# Minibinder design against a bacterial cytokinin riboside 5'-monophosphate phosphoribohydrolase

Target sequence: MDKQTTITLKKVCVYCASSDQCDQVYKEAAFEVGSQLAKNGVSIVYGGSSSGLMGSLADGAIKHGGKITGILPEFLNSVERVHTGLDDLIFVKDLHERKRLMIEGVDGVVSLPGGTGTFEELLEAMTWKRLGLYLNPIILVNTKNYFEPLIQLIEKAITERFLTPDQRQIFKIINFPGELISILKNNN

Starting binder: QYRRFRLGPAGKSPRAQRALERLFQLLRQLRQNPPPEYEEEEQALEEFFREQGFSDLFEFLRRIFRQ

Predicted starting complex, target first:
Amino acid sequence: MDKQTTITLKKVCVYCASSDQCDQVYKEAAFEVGSQLAKNGVSIVYGGSSSGLMGSLADGAIKHGGKITGILPEFLNSVERVHTGLDDLIFVKDLHERKRLMIEGVDGVVSLPGGTGTFEELLEAMTWKRLGLYLNPIILVNTKNYFEPLIQLIEKAITERFLTPDQRQIFKIINFPGELISILKNNN
Amino acid sequence: QYRRFRLGPAGKSPRAQRALERLFQLLRQLRQNPPPEYEEEEQALEEFFREQGFSDLFEFLRRIFRQ
Repeated sequence: MDKQTTITLKKVCVYCASSDQCDQVYKEAAFEVGSQLAKNGVSIVYGGSSSGLMGSLADGAIKHGGKITGILPEFLNSVERVHTGLDDLIFVKDLHERKRLMIEGVDGVVSLPGGTGTFEELLEAMTWKRLGLYLNPIILVNTKNYFEPLIQLIEKAITERFLTPDQRQIFKIINFPGELISILKNNN
Repeated sequence: QYRRFRLGPAGKSPRAQRALERLFQLLRQLRQNPPPEYEEEEQALEEFFREQGFSDLFEFLRRIFRQ
């Protein structure tokens, strides 16, 4: 039972791809998510990379004066890709600590499209929320219906009784970045 | 454990961003094929980072790239 009807929206973490080869529409949506959060005074925690959707997200936030923190593993191939325009840099020893710190203290989780690393982060956040260890919104930005196969897999898990019907409410879907602030502020 | 470097407004200045970009470029070059007279640029970058209060970040990045 969610007892939160209105929250102060100060900080969100964003999961997304760092790969550069995707359709430009995904990068445009990432840029706009960064822009919307920054314009509304919401700080961002993300994976810290300068490339792909991560780079676009950061660029959008920076263009609008937003505060953005990158959390990266201490691996050379990760450190050398860091975005140079960030307010804070956090370097962690492994991916488990990265995920823990990314979600710690956030008022919302936002997932843009990505690959298996994004899915892992998203599914862990969903599991934490199901267990009551994370209590705030989880929002999927469903550009080009990218998440439809994942949504269908979750619905099948409900049909096959691996999940209960109320667990479909763990996350919410938006189609356009402009919907993001409203859904984050009005979560119940 | 983790290490945090707060860059704030000073680290977001165009000059600081260019210096950080140059540092990454220099450190990559040092791993692959050190350019001639790299020590002058490295010393200038070190001094700049020290003046901005980011000496710990400079040394951390140098250490990571040496691995």

All structures and outcomes here are predicted computationally, not measured by experiment.

## The binder strand and neighboring helices

Variant 1 changes binder Gln1 to Met and Leu57 to Arg. Gln1 grazes target Val92, Lys93 and Glu97, while Leu57, in helix 3, rests on target Leu89. The variant scores far below the starting design, which remains the reference. No reliable binding pose emerges, possibly because a charge is poorly tolerated beside that leucine.

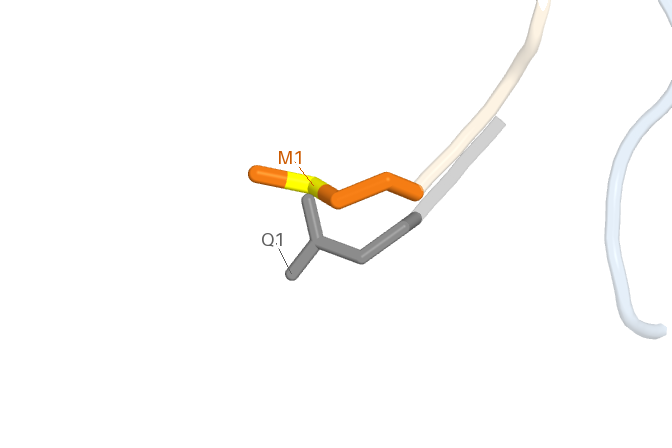
Gln1 to Met, with the old side chain gray and the new one orange; target residues, blue in close-ups, are too distant to appear here. Dashes in these pictures mark polar contacts in a single prediction; only those that persist from model to model count as bonds in the text.

Variant 2 changes Arg3 to Val in the strand and Arg28 to Glu in helix 1. Arg3 pairs backbones with target Phe91, and Arg28 hydrogen-bonds to the backbone of target Glu80. Predicted affinity falls sharply. Val3 keeps the pairing, but Glu28 trades the hydrogen bond for contact with target Val79, making position 28 the likelier cause.

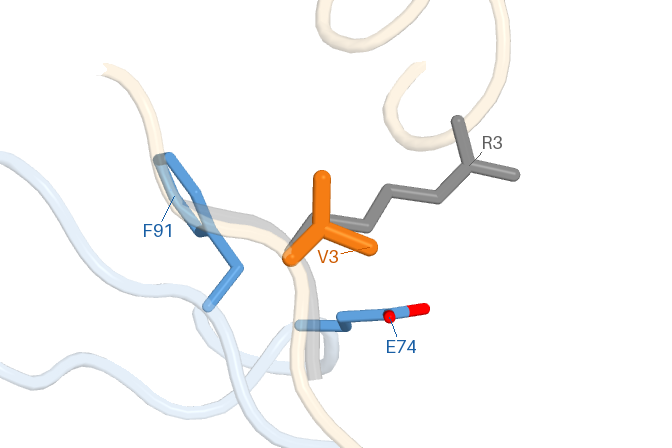
Arg3 to Val, with target Glu74 and Phe91.

Variant 3 changes Tyr2 to Pro and Gln25 to Asp. Tyr2, just before the strand, lies against target Ile90, Val92 and Leu101; Gln25, in helix 1, has no stable contact. This is a better predicted binder and becomes the reference. Pro2 meets target Val92, Glu97 and Leu101, Asp25 stays free, and binder Leu61 reaches target Phe91. Proline may stiffen the entry to the strand, though neither substitution is tested alone.

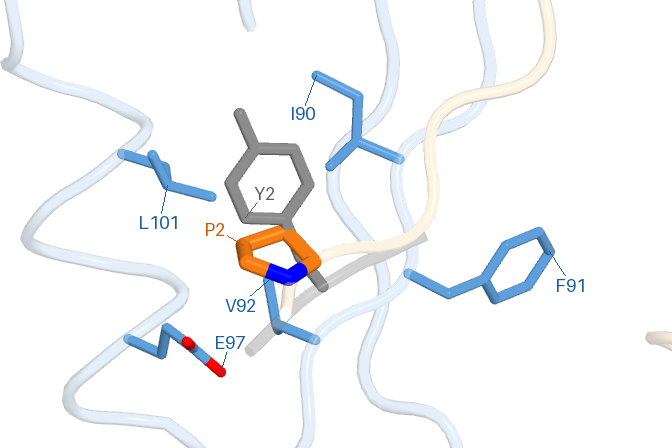
Tyr2 to Pro, with target Ile90, Val92, Glu97 and Leu101.

Variant 4 changes Arg3 to Phe, Arg4 to Tyr, Gly8 to Leu and Phe60 to Asn. Arg3 pairs with target Phe91, Arg4 salt-bridges target Asp88, Gly8 brushes target Asp87, and Phe60 covers target Glu74 and Phe91. The calculation strongly disfavors the set and cannot place the binder reliably. Removing a salt bridge and aromatic packing together is a plausible reason.

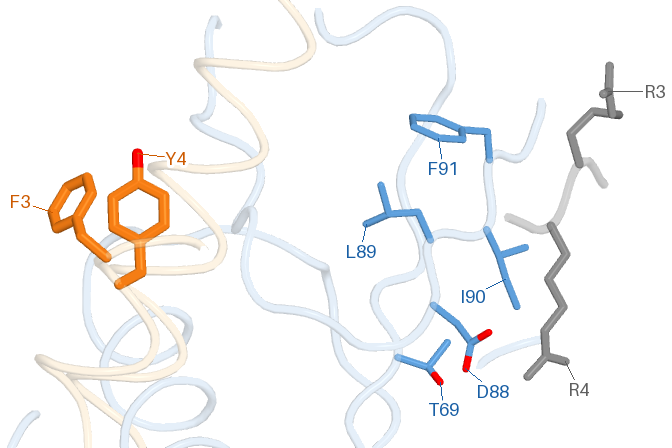
Arg4 to Tyr and Arg3 to Phe, overlaid on the reference pose beside target Asp88 through Phe91.

## The binder loop and helical face

Variant 5 changes Gly11 to Ser in the loop and Leu20 to Phe in helix 1. Both original residues touch target Thr84, Gly11 only faintly. Predicted affinity is essentially unchanged, and the reference stays. Ser11 hydrogen-bonds to the backbone of target Thr84 and Leu86, and Phe20 keeps the existing contact. Losses elsewhere, including binder Gln17 against target Gly85, may offset the gains.

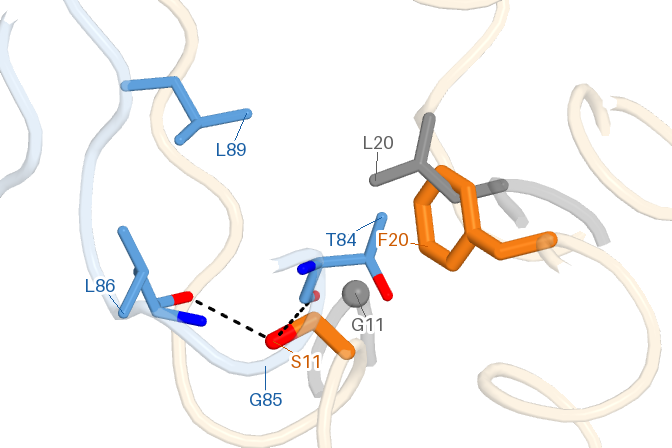
Gly11 to Ser and Leu20 to Phe, with target Thr84, Gly85, Leu86 and Leu89.

Variant 6 changes Lys12 to Glu and Phe65 to Leu. Lys12 lies along target Leu86 and salt-bridges target Asp87; Phe65, in helix 3, has no lasting partner. The pair is expected to hurt greatly. Neither new residue holds a contact, and charge reversal beside the aspartate probably turns attraction into repulsion.

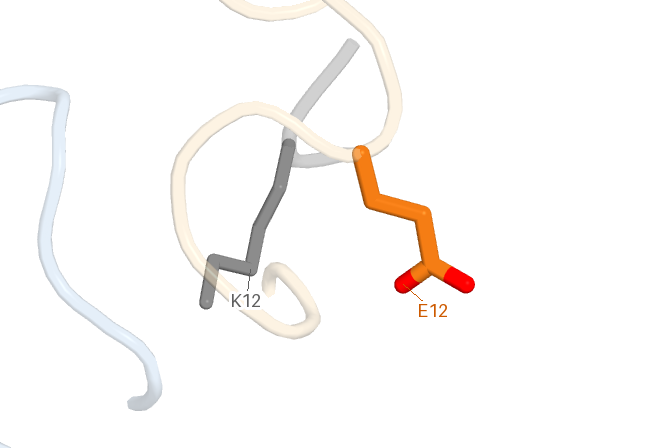
Lys12 to Glu, with the old binder overlaid on the new pose and no target residue near enough to draw.

Variant 7 changes Arg6 to Tyr, Gly8 to Leu, Arg31 to His and Phe60 to Leu. Arg6 salt-bridges target Asp88, Gly8 skims target Asp87, Arg31 is unengaged, and Phe60 contacts target Glu74 and Phe91. The result is a much poorer predicted binder, without a dependable pose. The lost salt bridge, a crowded loop and the missing ring could each contribute.

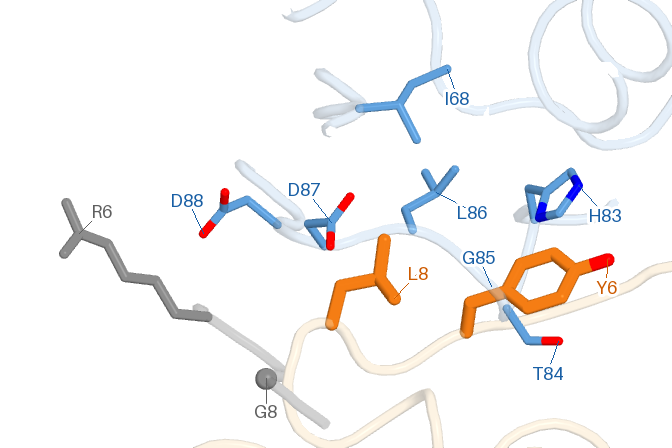
Arg6 to Tyr and Gly8 to Leu, overlaid on the reference pose near target His83 through Asp88.

Variant 8 changes Arg28 to His and Phe65 to Leu. In this reference, Arg28 only grazes target Val79 and Glu80, and Phe65 has no consistent contact. The variant scores below the reference. His28 meets target Ser78 and Leu65 meets target Leu76, while binder Gln17 leaves target Gly85. These contacts do not clearly explain the decline.

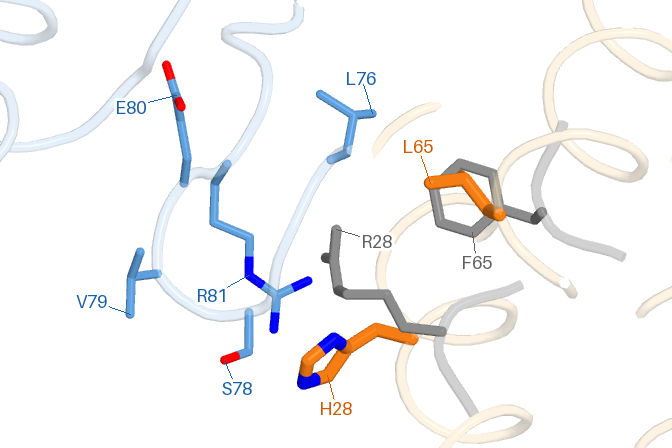
Arg28 to His and Phe65 to Leu, with target Leu76 and Ser78 through Arg81.

Variant 9 changes Leu7 to Lys and Leu57 to Val. Leu7 pairs backbones with target Asp87 and leans on target Leu89; Leu57 lightly touches target Phe91. Predicted affinity drops steeply, and the pose becomes uncertain. Adding a charge and shortening a side chain may spoil the hydrophobic cover over the target strand.

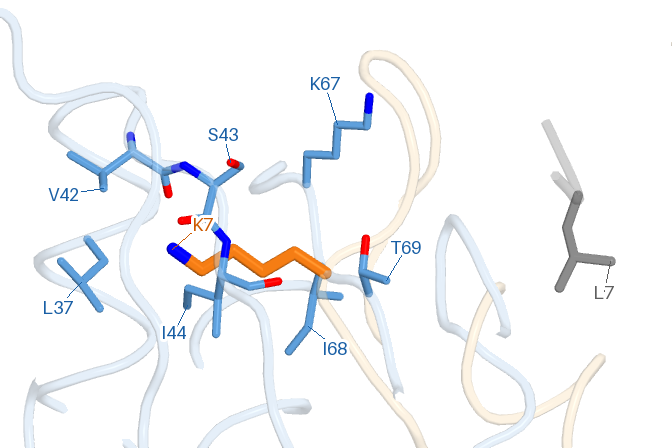
Leu7 to Lys, overlaid on the reference pose near target Val42 through Ile44 and Lys67 through Thr69.

## The binder helices and the target loop

Variant 10 changes Arg3 to Val, Glu21 to Ala, Phe24 to Gln and Ser55 to Gly. Arg3 pairs with target Phe91, Glu21 hydrogen-bonds to target Thr84, Phe24 rests on target Val82, and Ser55 has no stable partner. The calculation favors this variant, which becomes the reference.

Val3 preserves the pairing, Ala21 makes only slight contact and Gly55 stays free. Gln24 still lies against target Val82 and adds a hydrogen bond to its backbone. Binder Gly8, Lys12 and Gln17 gain hydrogen bonds to target Asp87, Gly85 and Thr84, respectively. A better polar fit to the target loop may explain the gain, although no single substitution can be credited.

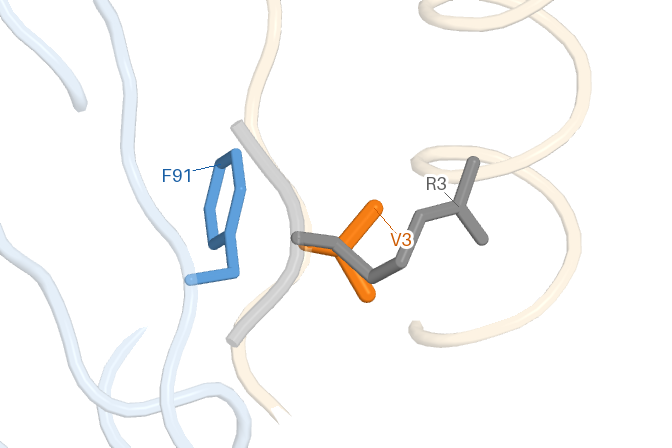
Arg3 to Val, with target Phe91.

Variant 11 changes Phe60 to Leu and Phe65 to Asp. Phe60 sits against target Glu74 and Phe91, and Phe65 now against target Asn77. The variant scores far below the new reference. Leu60 retains only target Phe91, Asp65 scarcely reaches target Val79, and binder Gly8 and Lys12 lose hydrogen bonds. The rings may brace helix 3 and thereby help seat the binder loop.

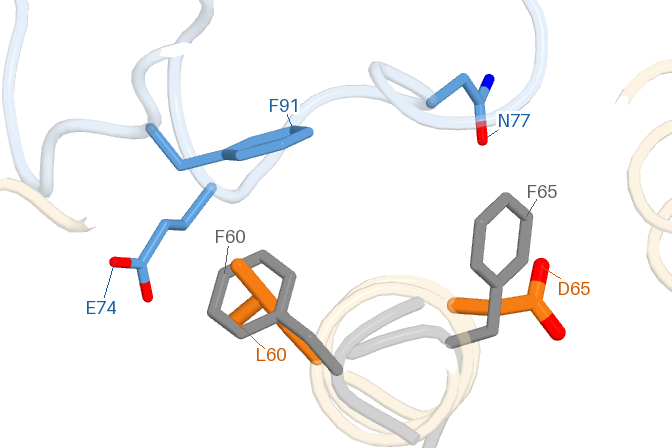
Phe60 to Leu and Phe65 to Asp, with target Glu74, Asn77 and Phe91.

Variant 12 changes Ala21 to Gln, Gln24 to Tyr, Arg28 to Gln and Phe65 to Leu. Ala21 grazes target Arg81 and Thr84, and Phe65 contacts target Asn77. Gln24 bonds to the target backbone at Val82, as Arg28 does at Asn77 and Glu80. The combination is expected to hurt badly. Gln21 and Tyr24 both reach target Arg81, and Tyr24 keeps the backbone bond. Gln28 loses the arginine's hydrogen bonds, however, which may outweigh these additions.

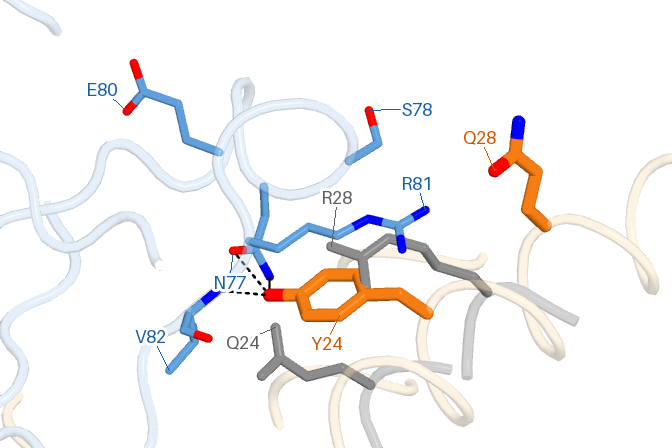
Gln24 to Tyr and Arg28 to Gln, with target Asn77, Glu80, Arg81 and Val82.

Variant 13 changes Arg6 to Asn, Leu20 to Phe, Arg28 to Lys and Leu57 to Phe. Arg6 salt-bridges target Asp88, Arg28 bonds to target Asn77 and Glu80, and the leucines touch target Thr84 and Leu89, respectively. Predicted affinity falls a long way. Phe57 spreads across target Thr84, Leu89 and Phe91, but the salt bridge disappears, Lys28 disengages, and binder Leu7 and Gly8 lose their bonds to target Asp87. Extra bulk may displace the loop, and lysine may not reproduce arginine's hydrogen-bond geometry.

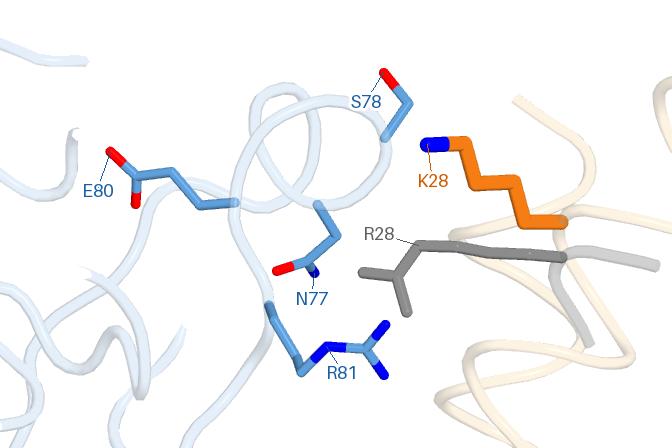
Arg28 to Lys, with target Asn77, Ser78, Glu80 and Arg81.

## Along the target loop and strand

Variant 14 changes Arg6 to Lys, Lys12 to Val, Leu20 to Ile and Ala21 to Ser. Arg6 and Lys12 salt-bridge target Asp88 and Asp87, respectively, while Leu20 and, faintly, Ala21 touch target Thr84. The set is heavily disfavored by the calculation, which finds no convincing pose. Valine cannot form the Lys12 salt bridge, a likely part of the cost.

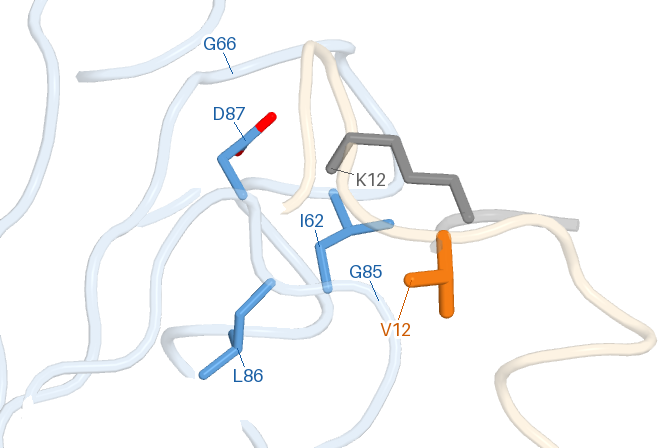
Lys12 to Val, overlaid on the reference pose near target Ile62 and Gly85 through Asp87.

Variant 15 changes Gln1 to Arg, Gln24 to Trp, Asp25 to Trp and Arg31 to Tyr. Gln24 hydrogen-bonds to target Val82, Asp25 now salt-bridges target Arg81, and the other two make only glancing contacts. This is a far poorer predicted binder. Trp24 spans target Val79, Val82, Thr84 and Leu89, but Trp25 finds no partner and the pose shifts. The added packing apparently fails to repay the displacement and lost salt bridge.

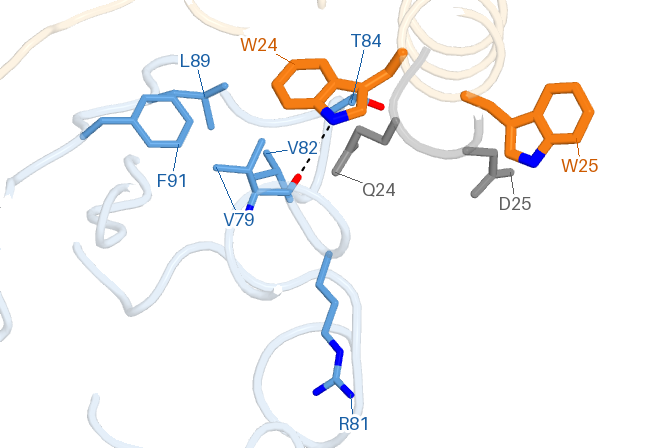
Gln24 to Trp and Asp25 to Trp, with target Val79, Arg81, Val82, Thr84 and Leu89.

Variant 16 changes Pro2 to Tyr, Phe5 to Thr, Gly8 to Tyr and Phe65 to His. Pro2 contacts target Val92, Glu97 and Leu101, while Phe5 pairs with target Leu89 and rests on target Phe91. Gly8 bonds to target Asp87, and Phe65 touches target Asn77. The variant scores far below the reference, with no trustworthy placement. Since Tyr2 is tolerated in the starting design, the lost Phe5 ring and bulk at position 8 are likelier causes.

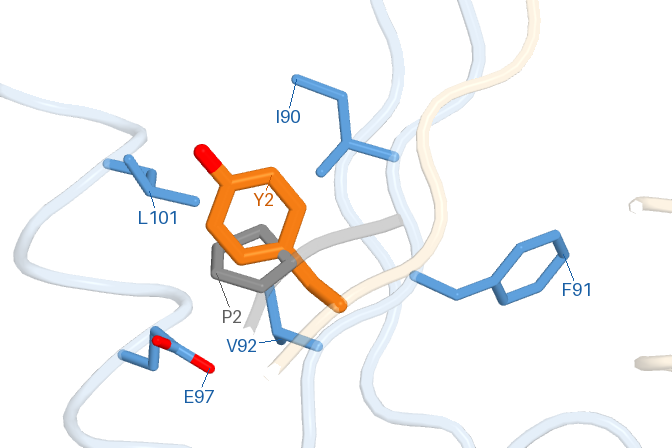
Pro2 to Tyr, with target Ile90, Val92, Glu97 and Leu101.

## The whole interface

The best design is variant 10, a far better predicted binder than the start. It carries Tyr2 to Pro, Arg3 to Val, Glu21 to Ala, Phe24 to Gln, Gln25 to Asp and Ser55 to Gly.

Final binder: QPVRFRLGPAGKSPRAQRALARLQDLLRQLRQNPPPEYEEEEQALEEFFREQGFGDLFEFLRRIFRQ

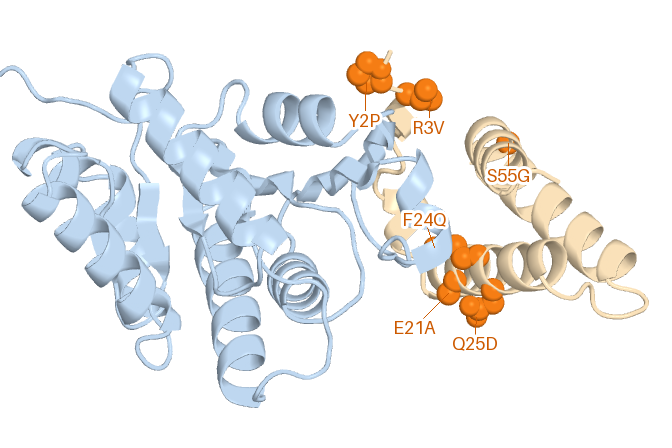
The final complex, with the target pale blue, the binder pale orange and side chains that differ from the start as orange spheres.

The predictions favor a binder whose positions 3, 5, 7 and 8 pair backbones with target Phe91, Leu89 and Asp87. Hydrophobic binder residues Phe5, Leu7, Leu57, Phe60 and Ile64 cover target Leu89 and Phe91, with binder Pro2 and Phe65 adding packing at the edges. Basic side chains at binder positions 6 and 12 complement target Asp88 and Asp87, and an acid at 25 meets target Arg81. Along the binder's helix 1, Gln17, Gln24 and Arg28 supply hydrogen bonds to the target loop.

Because substitutions always come in groups, these individual preferences are inferred. The predictions argue against bulk at binder position 8, charge at 7 or 57, loss of the ring at 5 or 60, and replacement of Arg6, Lys12 or Arg28. They favor preserving the hydrogen bonds and salt bridges over trading them for larger aromatic contacts.